Reading an antibody interface against FeoA

The binding site on FeoA poses a mixed chemical problem. Greasy methionine, leucine and proline side chains lie among charged residues and exposed backbone, so an antibody has to cover nonpolar surface while finding partners for the polar groups it takes out of water. All structures and binding outcomes described here come from computation, and none is a measurement.

The target, FeoA: MSTVTVEQLLPGTSGIISSIQGEPAIRRRLMEMGVLPGSEITLMKWAPLGDPAECNIRGYKLSLRRAEAALITVEPKKGK

The starting antibody Fv, with heavy and light variable domains: VH: EVQLVESGGGLVKPGGSLKLSCAASGFTFSKYHMSWVRQTPEKRLEWVAMILPEGNETYYPDSVKGRFTISRDNAKNTLYLQMSSLRSEDTAMYYCAREKPGAFFDYWGQGTLVTVSA VL: DIQMTQSPASQSASLGESVTITCLASQTVGLNLAWYQQKPGKSPQLLIYAAELRADGVPSRFSGSGSGTKFSFKISSLQAEDFVSYYCQQDLDWTWTFGGGTKLEIK

Folding the sequences together gives this model.
């Protein structure tokens, strides 16, 4: 299985977070919002202007800017 | 100030039923996952139910699945736990808990005691 | 189900000392690990979440570390109010499980 970023997921698809890249402050902020290695994240849709994305983590909605979504590495889940 | 207040506990015989309530205030109740967590007389903590903000999905461990039903009334800011087919091992202090994003319980009520005894 | 093995079950220590409590998960939980404090007669209170992040208002003498299957919780410079019980908790796959707890007692 290849790894991709949340930004690279097709809308409606999920992945298991493997790592969070970027500066320590940004990484900490993402973790405080519940973006954690081991968690499943789903990319729901992009806003009409292409940014931000609505994501789902453990059944709650989270808004991620494209730059933030690009920092989150996932192992994509096959299928739905 | 976040407040969670449980009620409805008491003494019940094995096989009986009981409904717990949790009144929430000080936060936007309808935005949060809510859970029931119990503590046994041996001081073990056990999660027993979780419900999504919209009330459309519920989750249970195998130990209570089929016997307990979590529900919520977002208009009344109230969480419920309907317990049936109660057993002596269900004796515990039952806590209402709010989940912060990332699935950790940041606020807990004071608890309501359920005793299941012949 | 992911089992959490917490050790020790009890620990004696003196004021000003440091103690470390350990939790082992039966399978990887990534960083999905929390630590709670429970004072007698009270409900648990969140101290550490995401394995290493302190909850609001938690003194810096409390710290957490680890990832995957092995996690540590440390209290530096023990204060009188710290001699209470502590629990770890994981929450992967919608199946929250707690460690068995550690009662910290003053020597």
């Amino acid at each position: 299985m290849s790894t991709v970023t949340v930004e690279q997921l097709l809308p409606g698809t999920s992945g298991i977070i493997s790592s969070i890249q970027g500066e320590p402050a940004i990484r900490r902020r993402l973790m405080e919002m519940g973006v954690l290695p081991g968690s499943e994240i789903t990319l729901m849709k992009w806003a009409p202007l292409g940014d931000p994305a609505e994501c789902n983590i453990r059944g709650y909605k989270l808004s991620l800017r494209r730059a933030e979504a690009a920092l989150i590495t996932v192992e994509p889940k096959k299928g739905k | 100030e976040v407040q969670l207040v449980e009620s409805g506990g008491g003494l019940v015989k094995p096989g009986g039923s009981l409904k717990l309530s949790c009144a929430a205030s000080g936060f936007t109740f309808s935005k949060y996952h809510m859970s029931w967590v119990r503590q046994t007389p041996e001081k073990r903590l056990e999660w027993v139910a979780m419900i999504l903000p919209e009330g459309n999905e519920t989750y249970y461990p195998d130990s209570v699945k089929g016997r307990f039903t979590i529900s919520r009334d977002n208009a009344k800011n109230t969480l419920y736990l309907q317990m049936s087919s109660l057993r002596s091992e269900d004796t515990a202090m039952y806590y209402c808990a709010r989940e912060k994003p990332g699935a950790f319980f940041d606020y807990w009520g004071q608890g309501t005691l359920v005793t299941v005894s012949a | 189900d992911i089992q959490m093995t917490q050790s020790p079950a009890s620990q004696s220590a003196s004021l000003g000392e440091s103690v470390t409590i350990t939790c082992l998960a039966s399978q990887t939980v990534g960083l999905n690990l929390a630590w709670y404090q429970q004072k007698p007669g009270k409900s648990p209170q969140l101290l550490i979440y995401a394995a290493e992040l302190r909850a609001d208002g938690v003194p810096s003498r409390f710290s957490g570390s680890g990832s995957g299957t092995k996690f540590s919780f440390k209290i530096s410079s023990l204060q009188a109010e710290d001699f209470v019980s502590y629990y770890c908790q994981q929450d992967l796959d919608w199946t929250w499980t707690f460690g068995g707890g550690t009662k910290l007692e003053i020597k």

Residues are numbered sequentially along each chain, without an antibody numbering scheme. On FeoA, the site includes the helical residues Arg27, Arg28, Met31, Glu32 and Met33, a stretch from Gly34 to Ser39, and a loop and strand from Arg58 to Lys61. At the start, the light chain covers target Met31, Leu36 and Pro37, the heavy chain meets target Tyr60, and both chains reach target Arg58.

Step 1. Heavy Ala103→Gly, in CDR-H3, is predicted to bind better than the starting design. The alanine rests against target Arg58, whereas the glycine only grazes it, and the salt bridge from light Asp91 to that arginine disappears. Lost contacts do not explain a gain, though removing the methyl group may give the arginine room or let the loop bend more comfortably. Gly103 is carried forward.

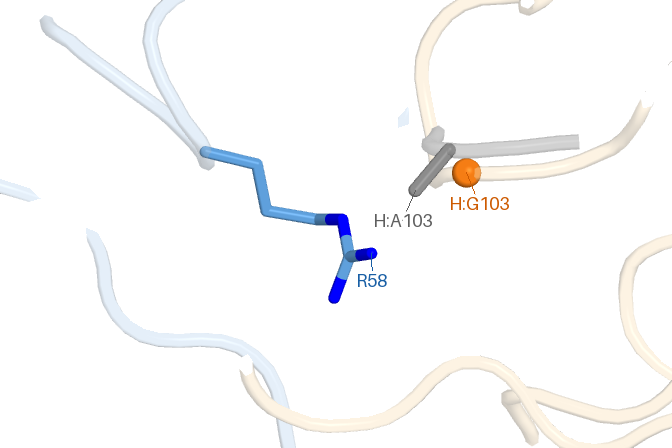
Heavy Ala103→Gly beside target Arg58, with the old side chain in gray, the new one in orange and target residues in blue. These views use one predicted model apiece and draw its polar contacts as dashes; the discussion ignores those that don't recur across predictions.

Step 2. Heavy Pro101→Ile, also in CDR-H3, scores below the best design so far. Proline touches both Met33 and Tyr60 of the target. Isoleucine keeps only the Tyr60 contact, while light Leu53 picks up one with target Glu32. Both side chains are nonpolar, so the difference probably lies in shape: the compact ring restrains the backbone and may hold the loop against the methionine. Pro101 stays.

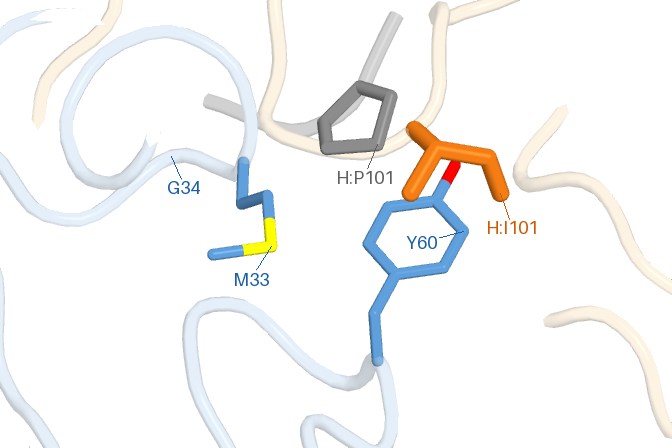
Heavy Pro101→Ile with target Met33, Gly34 and Tyr60.

Step 3. Light Ala50→Lys, in CDR-L2, is predicted to bind far worse. The alanine sits against target Leu36, but with lysine the model cannot place the antibody on FeoA with any confidence, so there are no new contacts to read. A likely reason is that a long, charged side chain finds neither space nor water where a methyl group meets a leucine. The alanine is retained.

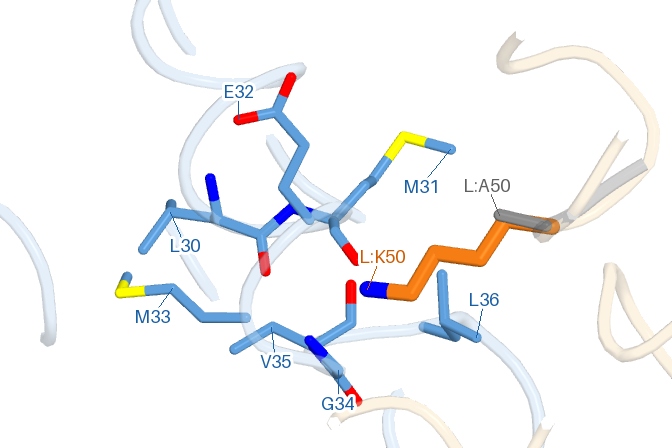
Light Ala50→Lys, laid onto the earlier design's pose, with target residues Leu30 through Leu36.

Step 4. Heavy Pro53→Tyr, in CDR-H2, is predicted to boost binding. Proline has no lasting contact with FeoA, while tyrosine lies against target Tyr60. Heavy His33 also gains a hydrogen bond to the backbone of target Arg58. The added contact may help, but so may freeing the loop from proline's constraint and letting its neighbors settle, and this step cannot separate the two. Tyr53 joins Gly103 in the best design so far.

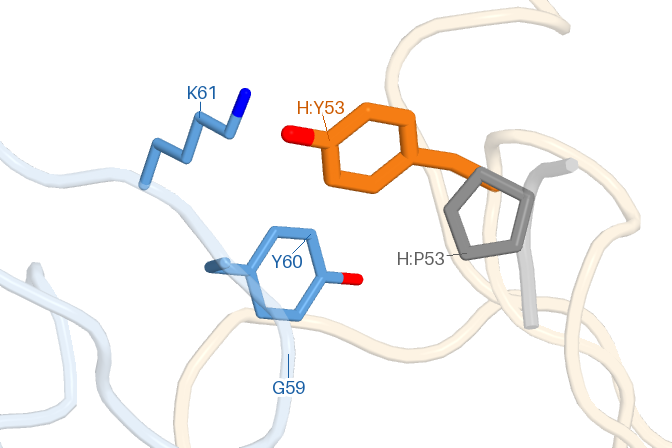
Heavy Pro53→Tyr with target Gly59, Tyr60 and Lys61.

Step 5. Heavy Leu52→Asp in CDR-H2, together with heavy Lys100→Asn and Phe104→Ile in CDR-H3, is expected to reduce affinity sharply. Beforehand, Leu52 brushes target Arg58, Lys100 brushes target Glu32, and Phe104 leans on target Leu36. None of the replacements keeps a consistent contact. Heavy Pro101 also lets go of target Met33, although light Asn32 gains a hydrogen bond to target Arg58. The heavy loops appear to fit less closely, but no single substitution can be blamed, and all three are dropped.

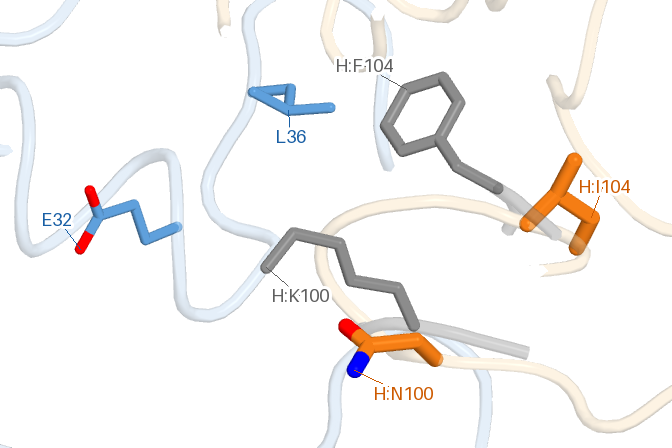
Heavy Lys100→Asn and Phe104→Ile with target Glu32 and Leu36.

Step 6. A variant combining heavy Tyr53→Phe in CDR-H2 with heavy Glu99→Thr and Gly102→Ala in CDR-H3 scores far below the best design so far. Phe53 leaves target Tyr60 and only skims Gly59. Thr99 preserves the backbone hydrogen bond to target Tyr60. Gly102 lies lightly against target Gly34, Leu36 and Arg58, whereas Ala102 presses on Glu32 instead. Elsewhere, heavy Phe104 loses target Leu36 and light Asn32 gains a hydrogen bond to target Arg58. The added methyl group may displace a closely fitted loop, but its effect is entangled with the other two changes. None is kept.

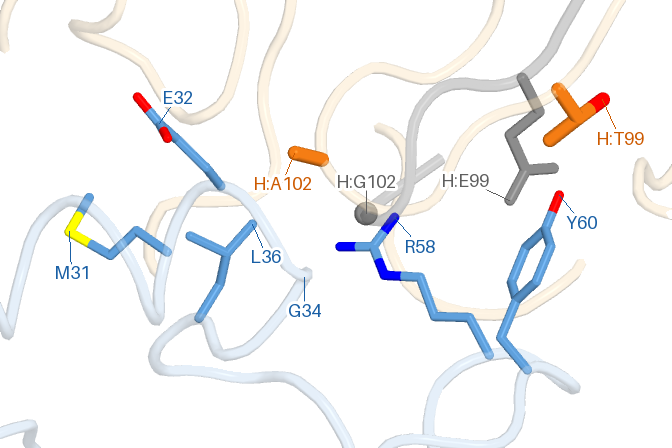
Heavy Gly102→Ala and Glu99→Thr with target Met31, Glu32, Gly34, Leu36, Arg58 and Tyr60.

Step 7. Heavy Phe104→Ala in CDR-H3, with light Asp91→Thr and Trp96→Thr in CDR-L3, is expected to enhance affinity. Ala104 gives up the contact with target Leu36, and Thr96 gives up tryptophan's faint touch on target Arg58. Thr91 retains the backbone hydrogen bond to that arginine. Meanwhile heavy Glu99 now lies along Arg58 and forms a salt bridge with it, and light Leu92 adds a backbone hydrogen bond to it. Removing two bulky rings and a charge plausibly lets the arginine settle between the chains, though the credit belongs to the set. The result also suggests that losing the Phe104 contact need not be what hurt in steps 5 and 6. All three substitutions are carried forward.

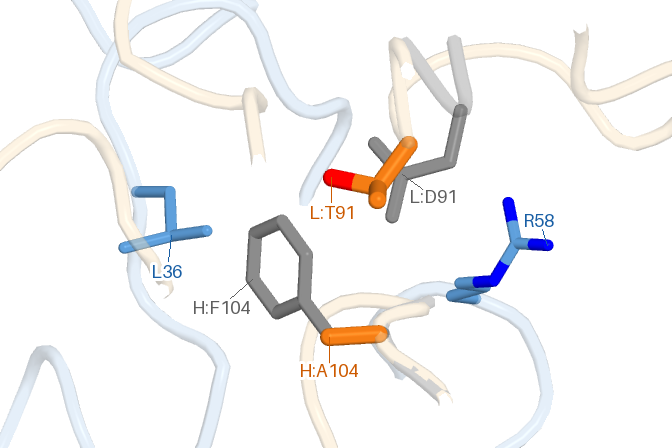
Light Asp91→Thr and heavy Phe104→Ala with target Leu36 and Arg58.

Step 8. Light Val29→Ile, in CDR-L1, leaves predicted binding about the same. Either side chain makes only glancing contact with target Pro37. The extra carbon seems to find no new target surface to cover, and Val29 remains.

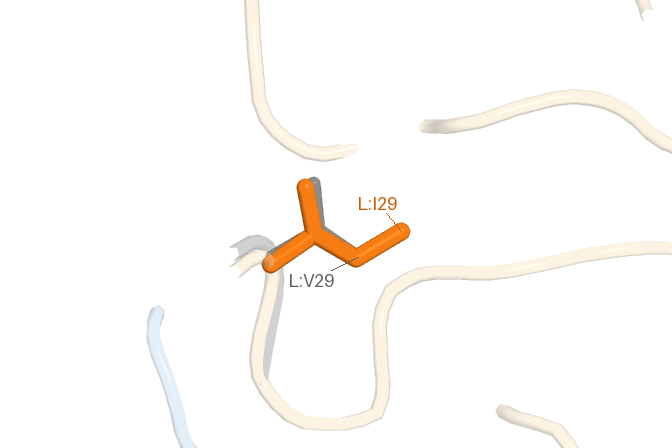
Light Val29→Ile, with no target residue close enough to be drawn.

Step 9. Heavy His33→Glu, in CDR-H1, is predicted to diminish binding. Glutamate keeps the contacts with target Gly59 and Tyr60, including a backbone hydrogen bond to the latter, but loses histidine's hydrogen bond to the backbone of target Arg58. A new contact between heavy Glu99 and target Tyr60 does not make up for the change. Histidine can donate a hydrogen bond and a charged carboxylate cannot, which may explain the loss, along with the cost of burying a charge. His33 stays.

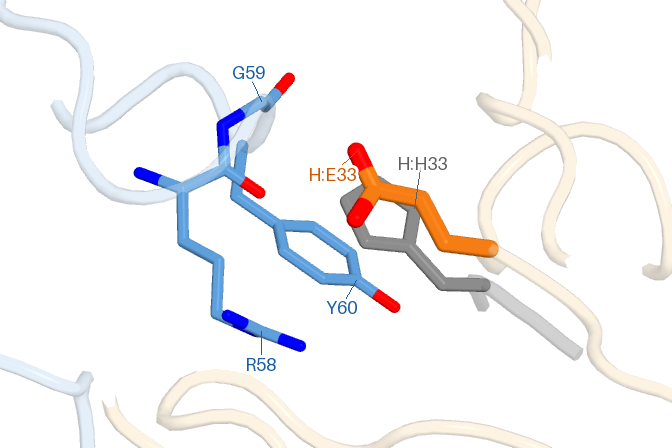
Heavy His33→Glu with target Arg58, Gly59 and Tyr60.

Step 10. With light Leu31→Phe, in CDR-L1, the design scores about level with the best so far. Both residues rest on target Pro37 and share a backbone-to-backbone hydrogen bond with it, and phenylalanine also reaches target Met31. That hydrogen bond needs no particular side chain, and the extra nonpolar contact brings no evident benefit. Leu31 is kept.

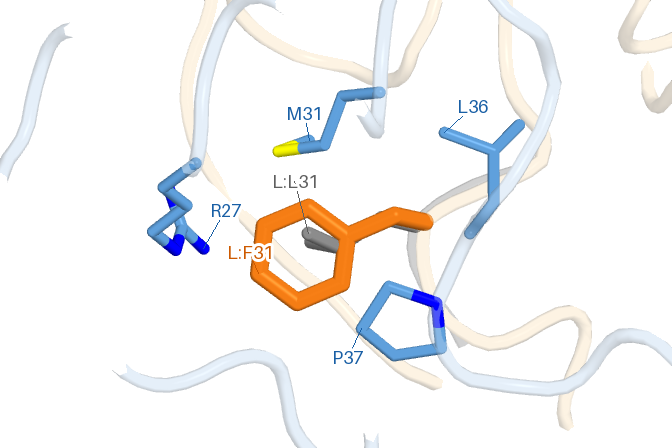
Light Leu31→Phe with target Arg27, Met31, Leu36 and Pro37.

Step 11. Heavy Tyr32→Lys, in CDR-H1, makes no appreciable difference to predicted binding. Tyrosine and lysine each just reach target Tyr60. Tolerance of such different chemistry suggests a position at the rim, where a charge can stay in water. The design keeps Tyr32.

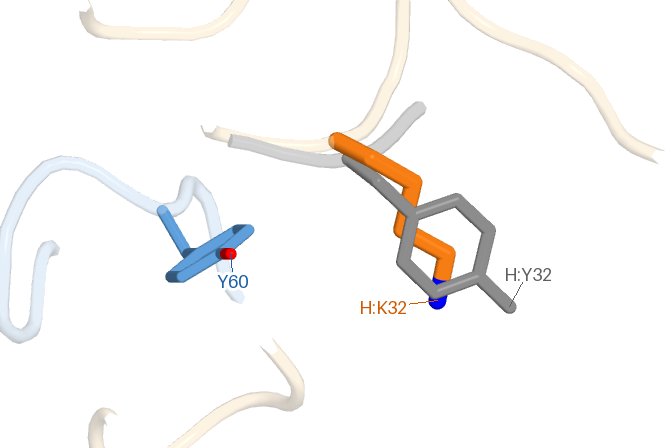
Heavy Tyr32→Lys with target Tyr60.

Step 12. Heavy Tyr53→Asp is predicted to bind about as well as the best design so far. Aspartate trades the close contact with target Tyr60 for marginal ones with Gly59 and Tyr60, and neighboring heavy Glu54 loses its salt bridge to target Lys61. Neither interaction seems essential in this background, which hints that step 4 owed something to removing proline. Tyr53 remains.

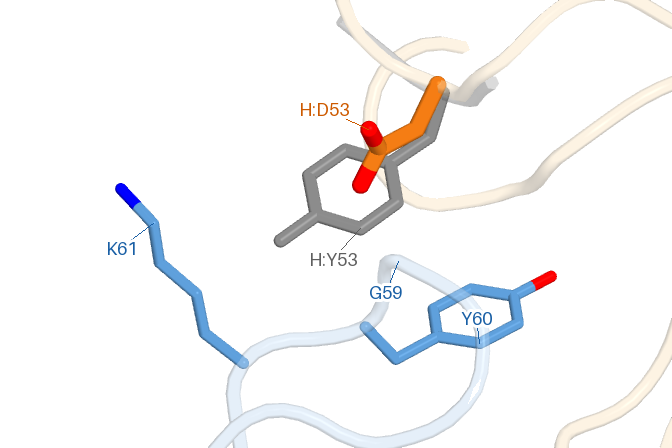
Heavy Tyr53→Asp with target Gly59, Tyr60 and Lys61.

Step 13. Heavy Glu54→Arg, in CDR-H2, leaves expected affinity essentially unchanged. A salt bridge with target Lys61 gives way to two positive charges close together. That would ordinarily be unfavorable, but water may screen these flexible side chains enough that neither attraction nor repulsion counts for much. Glu54 is retained.

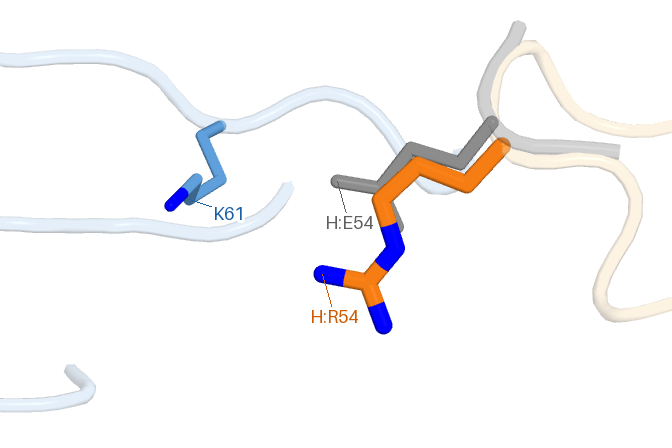
Heavy Glu54→Arg with target Lys61.

Step 14. Heavy Tyr53→Met scores on a par with the best design so far. Methionine takes over the contact with target Tyr60, which also gains a hydrogen bond from heavy Glu99 and a contact with heavy Pro101. Heavy His33 loses its backbone hydrogen bond to that tyrosine, and heavy Glu54 its salt bridge to target Lys61. As in step 12, an aromatic ring appears optional here. The substitution is not adopted.

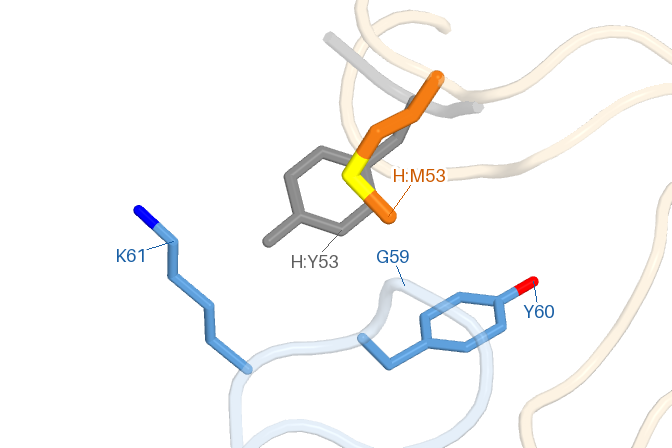
Heavy Tyr53→Met with target Gly59, Tyr60 and Lys61.

Step 15. For heavy Glu99→Asp, in CDR-H3, predicted binding holds roughly steady. The shorter acid keeps the backbone hydrogen bond to target Tyr60 but no longer lies along target Arg58 or forms the salt bridge. Light Leu92 also loses its backbone hydrogen bond to Arg58, while heavy Pro101 gains contact with Tyr60. These are the very Arg58 contacts that appear in step 7, so they are unlikely to account for that gain by themselves. Glu99 stays.

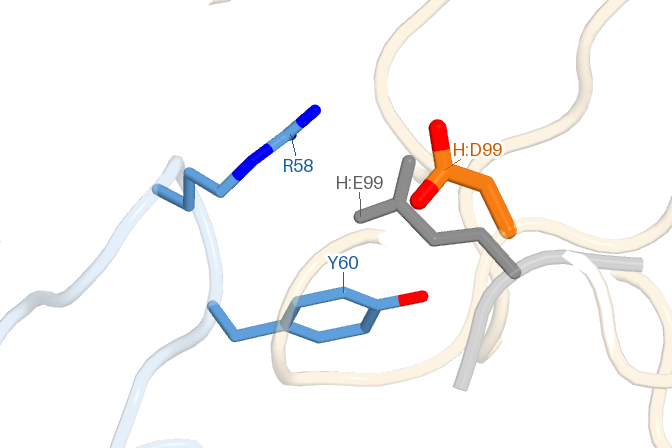
Heavy Glu99→Asp with target Arg58 and Tyr60.

The best design overall is the one from step 7, carrying heavy Pro53→Tyr, Ala103→Gly and Phe104→Ala with light Asp91→Thr and Trp96→Thr. It is predicted to bind far better than the start, and its interface is modelled with confidence.

The final sequence: VH: EVQLVESGGGLVKPGGSLKLSCAASGFTFSKYHMSWVRQTPEKRLEWVAMILYEGNETYYPDSVKGRFTISRDNAKNTLYLQMSSLRSEDTAMYYCAREKPGGAFDYWGQGTLVTVSA VL: DIQMTQSPASQSASLGESVTITCLASQTVGLNLAWYQQKPGKSPQLLIYAAELRADGVPSRFSGSGSGTKFSFKISSLQAEDFVSYYCQQTLDWTTTFGGGTKLEIK

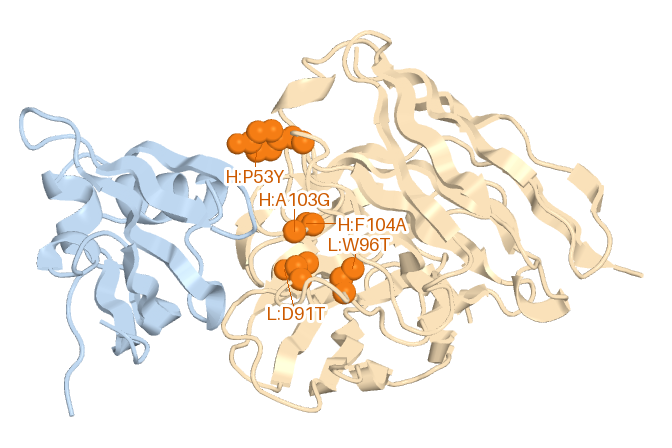
The whole final complex, with FeoA in pale blue, the antibody in pale orange and side chains that differ from the start as orange spheres.

The predictions favor a binder that gives target Arg58 room and surrounds it with hydrogen bonds. Here these come from heavy His33 and the backbone of light residues 91 to 93, with light Trp94 and heavy Glu99 alongside. Glycine is favored at heavy 103, and smaller side chains at heavy 104 and light 96 are favored as a set with light Thr91. Heavy 33 appears to need a hydrogen-bond donor, and heavy 101 a proline against target Met33. Heavy 53, beside target Tyr60, does better with tyrosine than proline, but also accepts methionine or aspartate.

Over target Leu36 and Pro37, the predictions favor a small residue at light 50, while light 31 accepts leucine or phenylalanine. Light Asn32 hydrogen-bonds to target Pro37 and Ser39, and light Tyr49, Glu52 and Leu53 cover the helix, though none of these four is tested by substitution. The changes to avoid are a long charged side chain at light 50, an acid at heavy 33, isoleucine at heavy 101, and the combinations in steps 5 and 6. Extra nonpolar contact from light 31 and the salt bridges from heavy 54 and 99 show little predicted return.